# Side-chain swaps in a nanobody against a bacterial PEGA domain-containing protein

The nanobody covers a surface of strands and loops on its target, a bacterial PEGA domain-containing protein. The patch is rich in tyrosine, with proline and aliphatic side chains among the rings. All structures and outcomes here come from a predictive model, not from measurement, and real binding may differ.

Target sequence: MHHLHRFIFFSVAMVLAATSCSHVTFAPKSRQGLMLLAIPPSAQVYVDHRYWGTGIELERIPRLLPIGRHELLIVTPDHYPYYSTFTLKAHELLRRRPGLVRISEK

Starting binder sequence: QVQLVESGGGLVQAGGSLRLSCAASGFTSSFIAYGWYRQAPGKEREFVAAIIRIAGPTYYADSVKGRFTISRDNAKNTVYLQMNSLKPEDTAVYYCAVDQGEGPMRFERFDYWGQGTQVTVSS

The predicted pose of the binder on its target:
Amino acid sequence: MHHLHRFIFFSVAMVLAATSCSHVTFAPKSRQGLMLLAIPPSAQVYVDHRYWGTGIELERIPRLLPIGRHELLIVTPDHYPYYSTFTLKAHELLRRRPGLVRISEK
Amino acid sequence: QVQLVESGGGLVQAGGSLRLSCAASGFTSSFIAYGWYRQAPGKEREFVAAIIRIAGPTYYADSVKGRFTISRDNAKNTVYLQMNSLKPEDTAVYYCAVDQGEGPMRFERFDYWGQGTQVTVSS
Repeated sequence: MHHLHRFIFFSVAMVLAATSCSHVTFAPKSRQGLMLLAIPPSAQVYVDHRYWGTGIELERIPRLLPIGRHELLIVTPDHYPYYSTFTLKAHELLRRRPGLVRISEK
Repeated sequence: QVQLVESGGGLVQAGGSLRLSCAASGFTSSFIAYGWYRQAPGKEREFVAAIIRIAGPTYYADSVKGRFTISRDNAKNTVYLQMNSLKPEDTAVYYCAVDQGEGPMRFERFDYWGQGTQVTVSS
């Protein structure tokens, strides 16, 4: 009885989900990305005006992006802000080691 | 082409306040730095303050920390410098600047500069 009830419920949920699919948009899956190397753990990273996370969350971890031009901003408490642009080709994993400069470096 | 128009300069007594404005247009990136610099007669131009347009971090010269506040209104593409507790040594021409360069934003050279606005602090 439970198996039949679960099958009927699953089938009805499948039909309702199928009926609602015309109103649900699935985001395209990106196959290329950026991996940051040697960034301070406390760095705050922005890509395309969106906050990605801290250096400890992002160090050596690939993050996927659409093909095309992107903007990178890295802000830390003790370095000058770092700005760069980059362009991703299909299936490219881009590795970046930003050259950060300490504010008080003399 | 980037254009910068400063306003809000003038004459003020020591201890007073002024608010400078700079309307910016023609930049091609959302990740730019606005900056304020000043030059007193016979002195080198010096950094005053900077702010990142999108992210919002602020940077100040030691001589103005706690007295000056940089801010921006992104809807108007305008950067502001609120100057409080003004001293005669703050007397200078104040310049607005924008940096669109890649790499570290060292605040040593900005790509574009305004015409400047005079600030005079009398004692």

Numbering is sequential along each chain and follows no antibody scheme. The binder meets the target through its loops CDR1, CDR2 and CDR3. Each design alters the reference, meaning the best binder so far, and is compared with it. Swaps are carried forward only where stated.

1. The first design has arginine in place of Tyr59 in CDR2 and methionine in place of Phe107 in CDR3. The tyrosine rests on target Pro81 and Ile103, the phenylalanine on target Tyr80 and Pro81. Predicted binding is much weaker. The model cannot place the binder reliably. Losing both rings around Pro81 is a plausible cause, though the two swaps cannot be separated here.

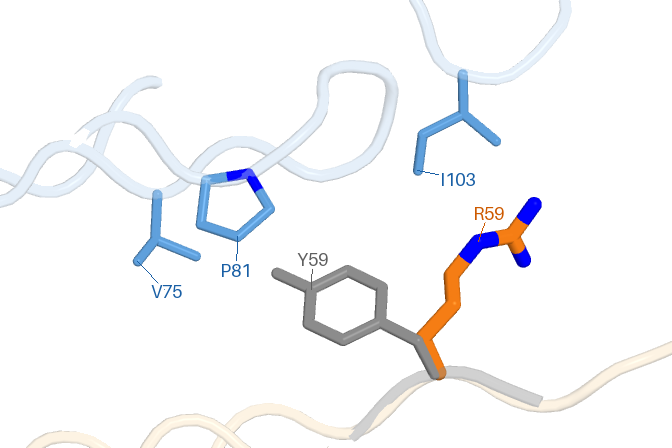
Arginine in place of Tyr59, overlaid on the earlier pose, with the old side chain gray, the new one orange and target Val75, Pro81 and Ile103 blue. Throughout, dashed lines are the polar contacts of just the one model drawn; some don't hold up in repeat predictions, and the text doesn't count them.

2. Glutamate goes in place of Arg106, a CDR3 residue lying against target Tyr80 and Val101. The modelled interaction is about the same. Glutamate keeps the Tyr80 contact, and binder Ile52 reaches target Leu73. Tolerance of the reversal suggests that charge matters little here.

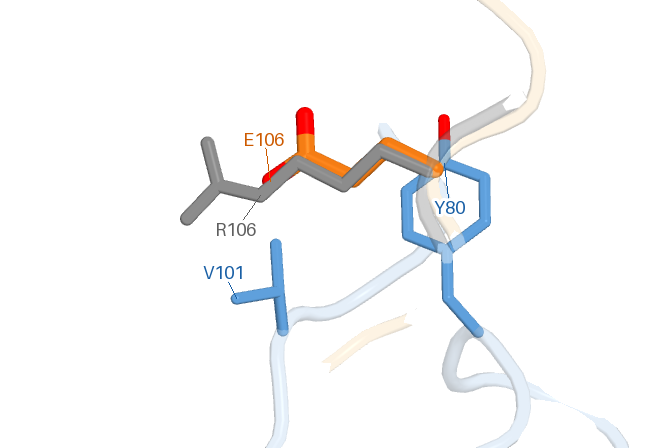
Glutamate in place of Arg106, beside target Tyr80 and Val101.

3. In CDR2, glycine stands in place of Ala55, which touches target Tyr46. Predicted binding hardly changes. Glycine only grazes the ring, but binder Ile54 now meets it, perhaps making up for the missing methyl group.

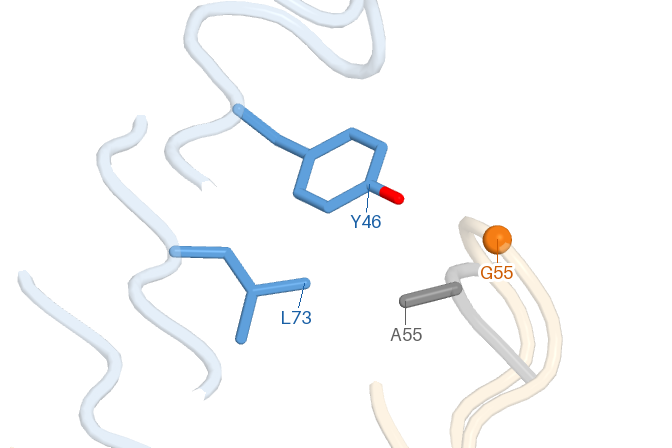
Glycine in place of Ala55, with target Tyr46 and Leu73.

4. This design has methionine in place of CDR3 Gly103, whose backbone hydrogen-bonds to that of target Tyr83. The modelled interaction gets weaker. Methionine lies against target Tyr82 and Tyr83, but the bond disappears, and binder Glu102 and Pro104 lose some packing. A bulky side chain probably prevents the backbones from pairing.

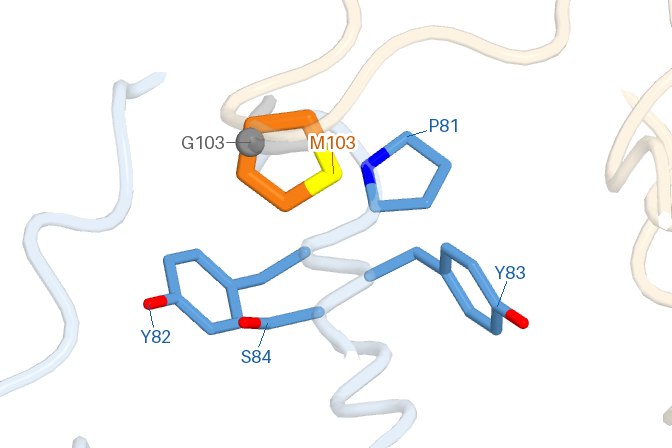
Methionine in place of Gly103, along target Pro81 to Ser84.

5. Lysine is put in place of CDR3 Pro104, which sits against target Tyr82 and Val101. Predicted binding is weaker. Lysine retains Val101 and gives up Tyr82 with nothing in exchange. A flexible, charged chain likely suits this largely nonpolar spot poorly.

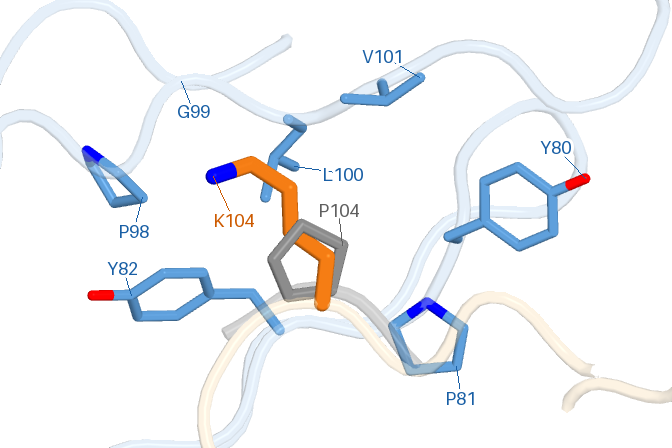
Lysine in place of Pro104, near target Tyr80, Tyr82 and Val101.

6. CDR1 receives tryptophan in place of Ser29, a hydrogen-bond partner of target Tyr83. There is little change in predicted binding. Tryptophan finds no lasting contact, while binder Glu102 trades packing against target Tyr83 and Thr85 for a hydrogen bond to Ser84. The serine's bond appears dispensable.

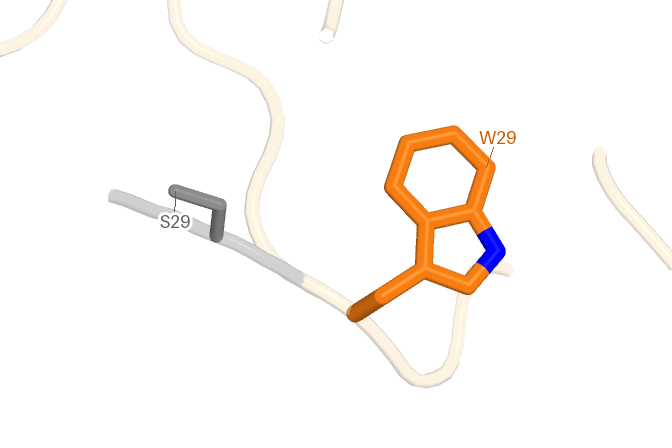
Tryptophan in place of Ser29, with the old binder overlaid on the new pose and no target residue near enough to draw.

7. With valine in place of Pro104, the binder gives up the ring that meets target Tyr82 and Val101. The modelled interaction gets stronger, and this design becomes the reference. Valine contacts target Tyr80 and Val101; binder Ile52 gains target Leu73, while binder Met105 leaves target Tyr83. A compact, branched hydrophobic group seems to fit these target loops better.

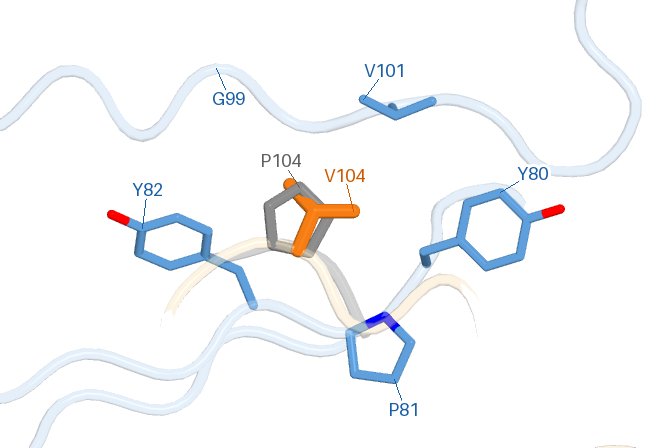
Valine in place of Pro104, among target Tyr80, Tyr82 and Val101.

8. The swap is lysine in place of Ile32, a CDR1 residue leaning on target Tyr83. Predicted binding stays about level. Lysine keeps that contact, presumably through its hydrocarbon stem. Contacts appear elsewhere, including a hydrogen bond from binder Glu108 to target Tyr80, without evident benefit.

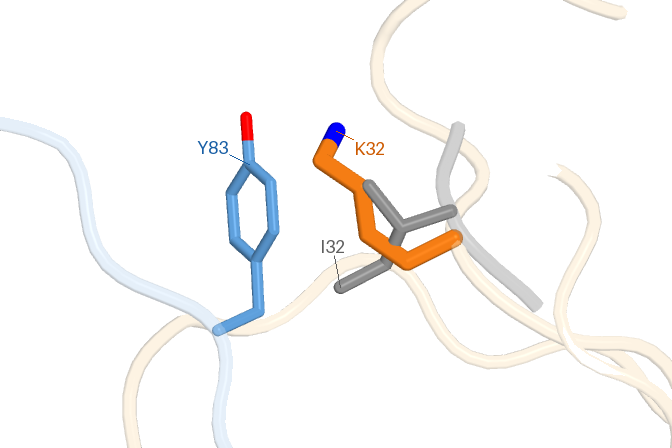
Lysine in place of Ile32, next to target Tyr83.

9. Glutamate is introduced in place of CDR3 Met105, which both presses against target Pro81 and shares a backbone hydrogen bond with it. The modelled interaction gets far weaker. No dependable arrangement of the complex emerges. Glutamate could in principle make the same backbone bond, so the likelier problem is a charge where nonpolar packing used to be.

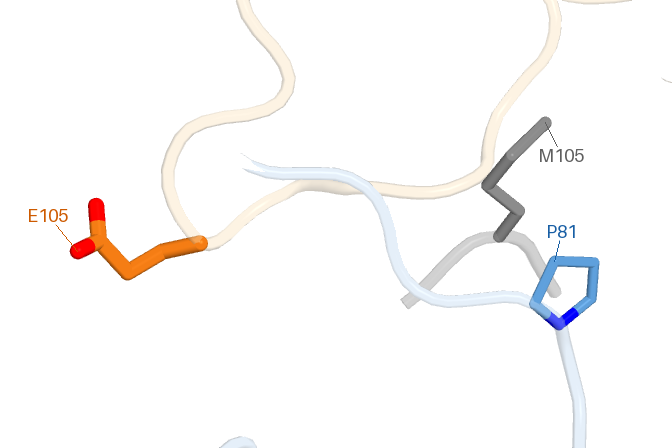
Glutamate in place of Met105, overlaid on the earlier pose beside target Pro81.

10. CDR3 takes lysine in place of Glu102, which lies along target Tyr83, Ser84 and Thr85 and hydrogen-bonds to the threonine's backbone and side chain. Predicted binding is stronger, and Lys102 joins Val104 in the reference. Lysine merely brushes Tyr83, while binder Tyr59 regains contact with target Ile103. The contacts do not readily explain the gain; possibly the glutamate's bonds never repaid the cost of shedding its water.

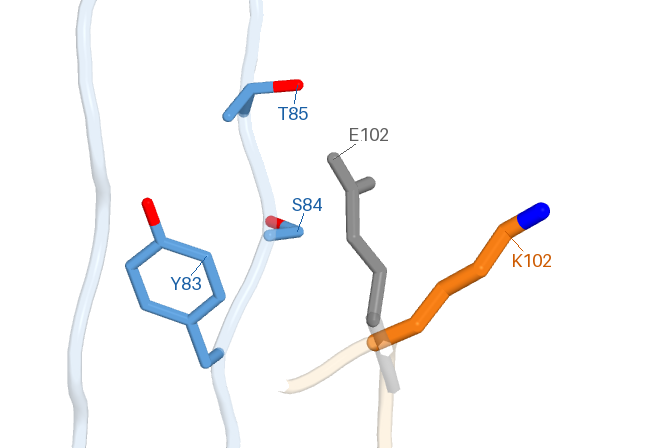
Lysine in place of Glu102, with target Tyr83, Ser84 and Thr85.

11. Valine appears in place of Phe107, whose ring rests on target Pro81 in the current reference. The result is much weaker predicted binding. The binder's position becomes uncertain, which suggests that valine, although hydrophobic, is too small to stand in for the ring.

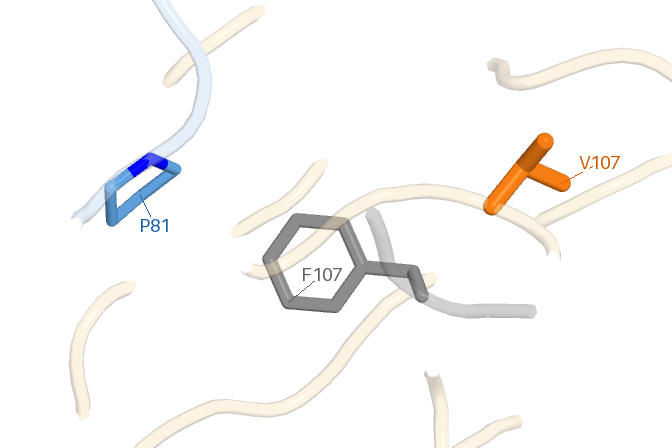
Valine in place of Phe107, near target Pro81.

12. Two CDR2 swaps come together: isoleucine in place of Ala55, which touches target Tyr46, and valine in place of Pro57, which touches target Val75. The modelled interaction gets stronger, and both enter the reference. Ile55 spans target Tyr46, Leu73 and Val75, and Val57 keeps Val75, though binder Ile52 loses Leu73. Fuller coverage of these hydrophobic strand residues probably helps, but neither swap can be credited alone.

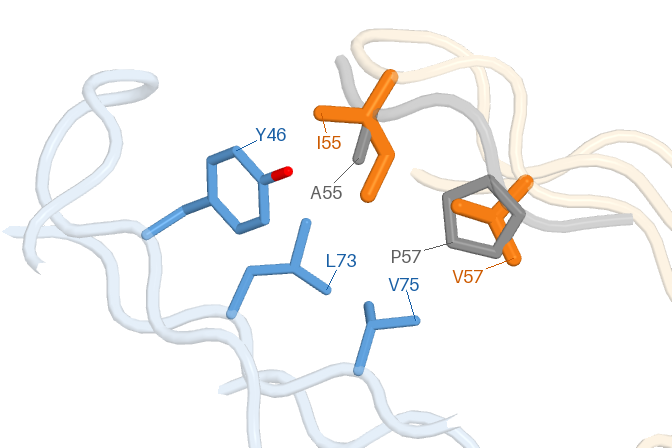
Isoleucine in place of Ala55 and valine in place of Pro57, with target Tyr46, Leu73 and Val75.

13. This design carries asparagine in place of Tyr59, the CDR2 ring against target Pro81 and Ile103. Predicted binding is far weaker. Asparagine scarcely reaches Pro81, and binder Ile55 loses target Val75. The short polar group apparently cannot fill the ring's space, which may also loosen the neighbouring packing.

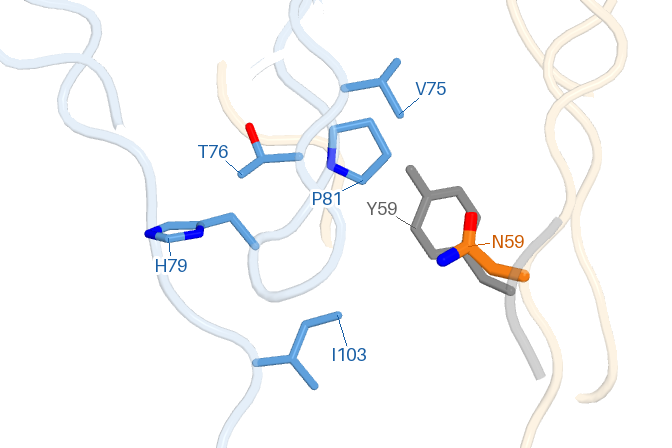
Asparagine in place of Tyr59, near target Val75, Pro81 and Ile103.

14. Proline returns in place of Val104, which contacts target Tyr80 and Val101. The modelled interaction gets weaker. Proline again meets target Tyr82 and Val101, and binder Val57 loses target Val75. Valine's advantage thus persists in the altered binder, perhaps because it reaches Tyr80 or constrains the backbone less.

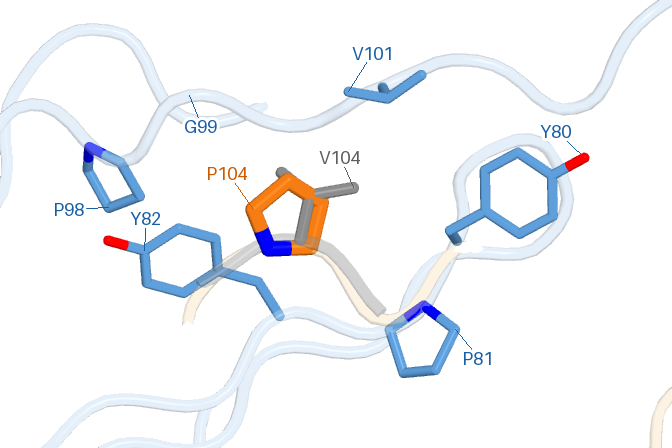
Proline in place of Val104, among target Tyr80, Tyr82 and Val101.

15. Lysine goes in place of Tyr59, changing the side chain that covers target Pro81 and Ile103. Much weaker predicted binding follows. Lysine only skims target Tyr80 and Ile103, and binder Phe107 loses its Tyr80 contact. Length seems no substitute for a broad aromatic face, consistent with the asparagine and arginine designs.

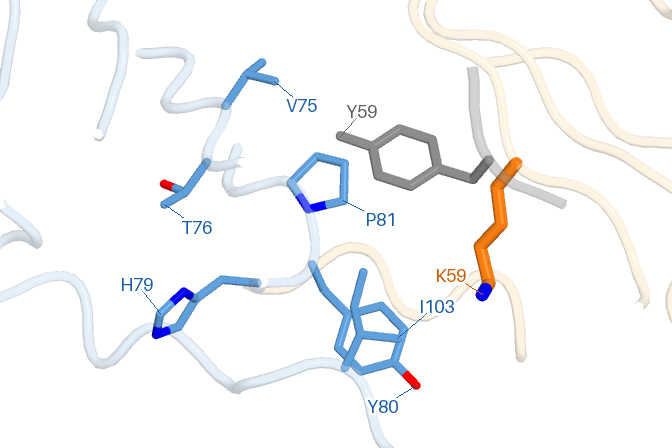
Lysine in place of Tyr59, with target Tyr80, Pro81 and Ile103.

16. CDR2 has asparagine in place of Ile55, which lies across target Tyr46, Leu73 and Val75. Predicted binding is weaker. Asparagine still touches Tyr46 and hydrogen-bonds to it and to target Gln44, but leaves the two aliphatic residues. Binder Ile32 and Ile54 pick up Leu73 and Tyr46, respectively. These additions apparently do not make up for isoleucine's hydrophobic coverage.

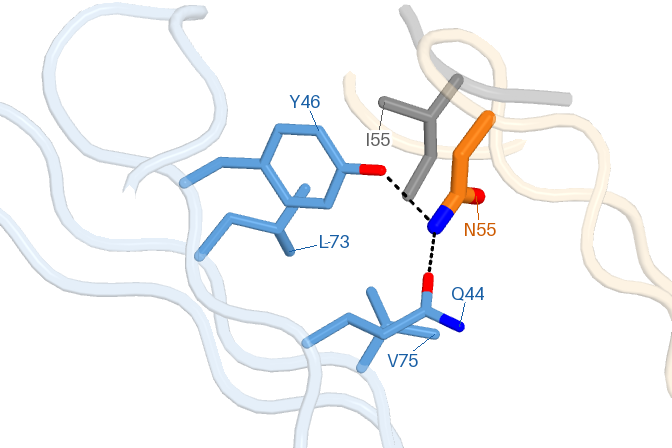
Asparagine in place of Ile55, beside target Gln44, Tyr46, Leu73 and Val75.

17. Leucine stands in place of Phe107, which now contacts target Tyr80 and Pro81. The modelled interaction gets much weaker. Leucine keeps Tyr80 but loses Pro81, while binder Glu108 gains a hydrogen bond to Tyr80. As with valine, hydrophobicity alone seems insufficient, probably because a flat aromatic face stacks especially well on proline.

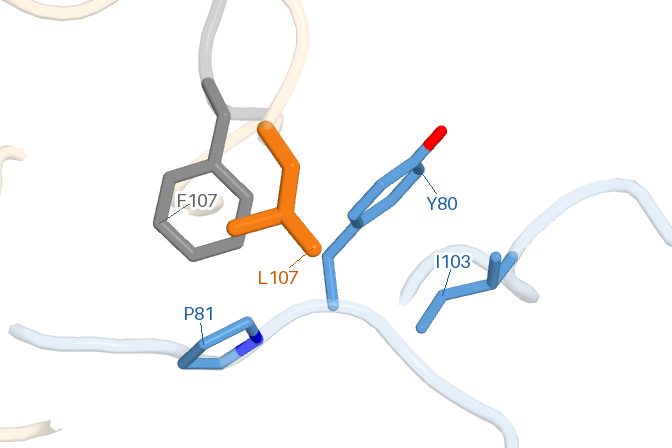
Leucine in place of Phe107, near target Tyr80, Pro81 and Ile103.

18. Arginine is put in place of Gln100, a CDR3 residue in marginal contact with target Tyr83. Predicted binding is essentially unchanged. Arginine is equally peripheral, and binder Ile52 regains target Leu73. The position probably contributes little to the interface.

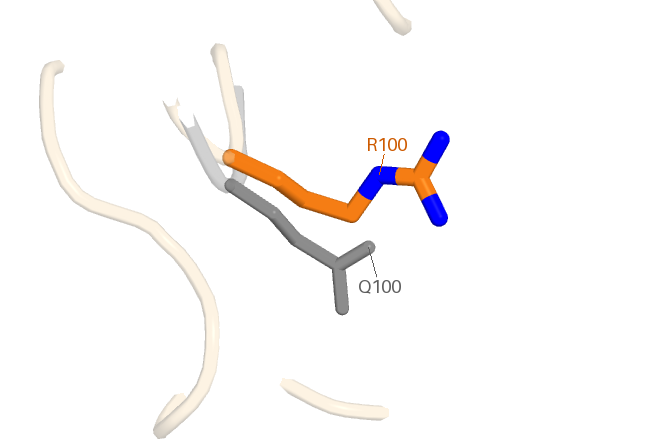
Arginine in place of Gln100, with no target residue near enough to draw.

The best binder overall is design 12, which carries Ile55, Val57, Lys102 and Val104. Its predicted binding is much stronger than that of the starting binder, and its interface is modelled with confidence.

Final binder sequence: QVQLVESGGGLVQAGGSLRLSCAASGFTSSFIAYGWYRQAPGKEREFVAAIIRIIGVTYYADSVKGRFTISRDNAKNTVYLQMNSLKPEDTAVYYCAVDQGKGVMRFERFDYWGQGTQVTVSS

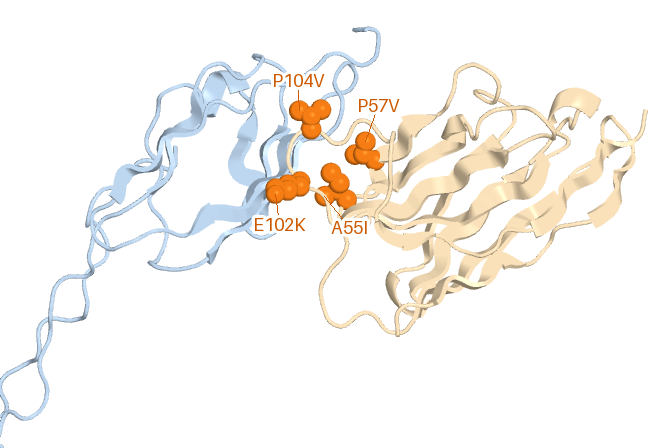
The whole final complex, with the target pale blue, the binder pale orange and side chains that differ from the start as orange spheres.

The predictions favor a binder that surrounds target Pro81 with aromatic and nonpolar groups: rings at binder positions 59 and 107, and methionine at 105. They also favor glycine at 103, which together with Met105 pairs the CDR3 backbone with target Tyr83 and Pro81. Around this core, branched hydrophobic residues fare best. Binder Val104 meets target Tyr80 and Val101, and the binder's Ile55 and Val57 together cover target Tyr46, Leu73 and Val75. At binder position 102, lysine is preferred to glutamate for reasons that remain unclear, while positions 29, 32, 100 and 106 tolerate the swaps tried.

The predictions argue against removing either binder ring, adding bulk at 103, placing a charge at 104 or 105, or trading hydrophobic coverage at 55 for hydrogen bonds. On this surface, close nonpolar packing and backbone pairing are expected to count for more than extra side-chain hydrogen bonds.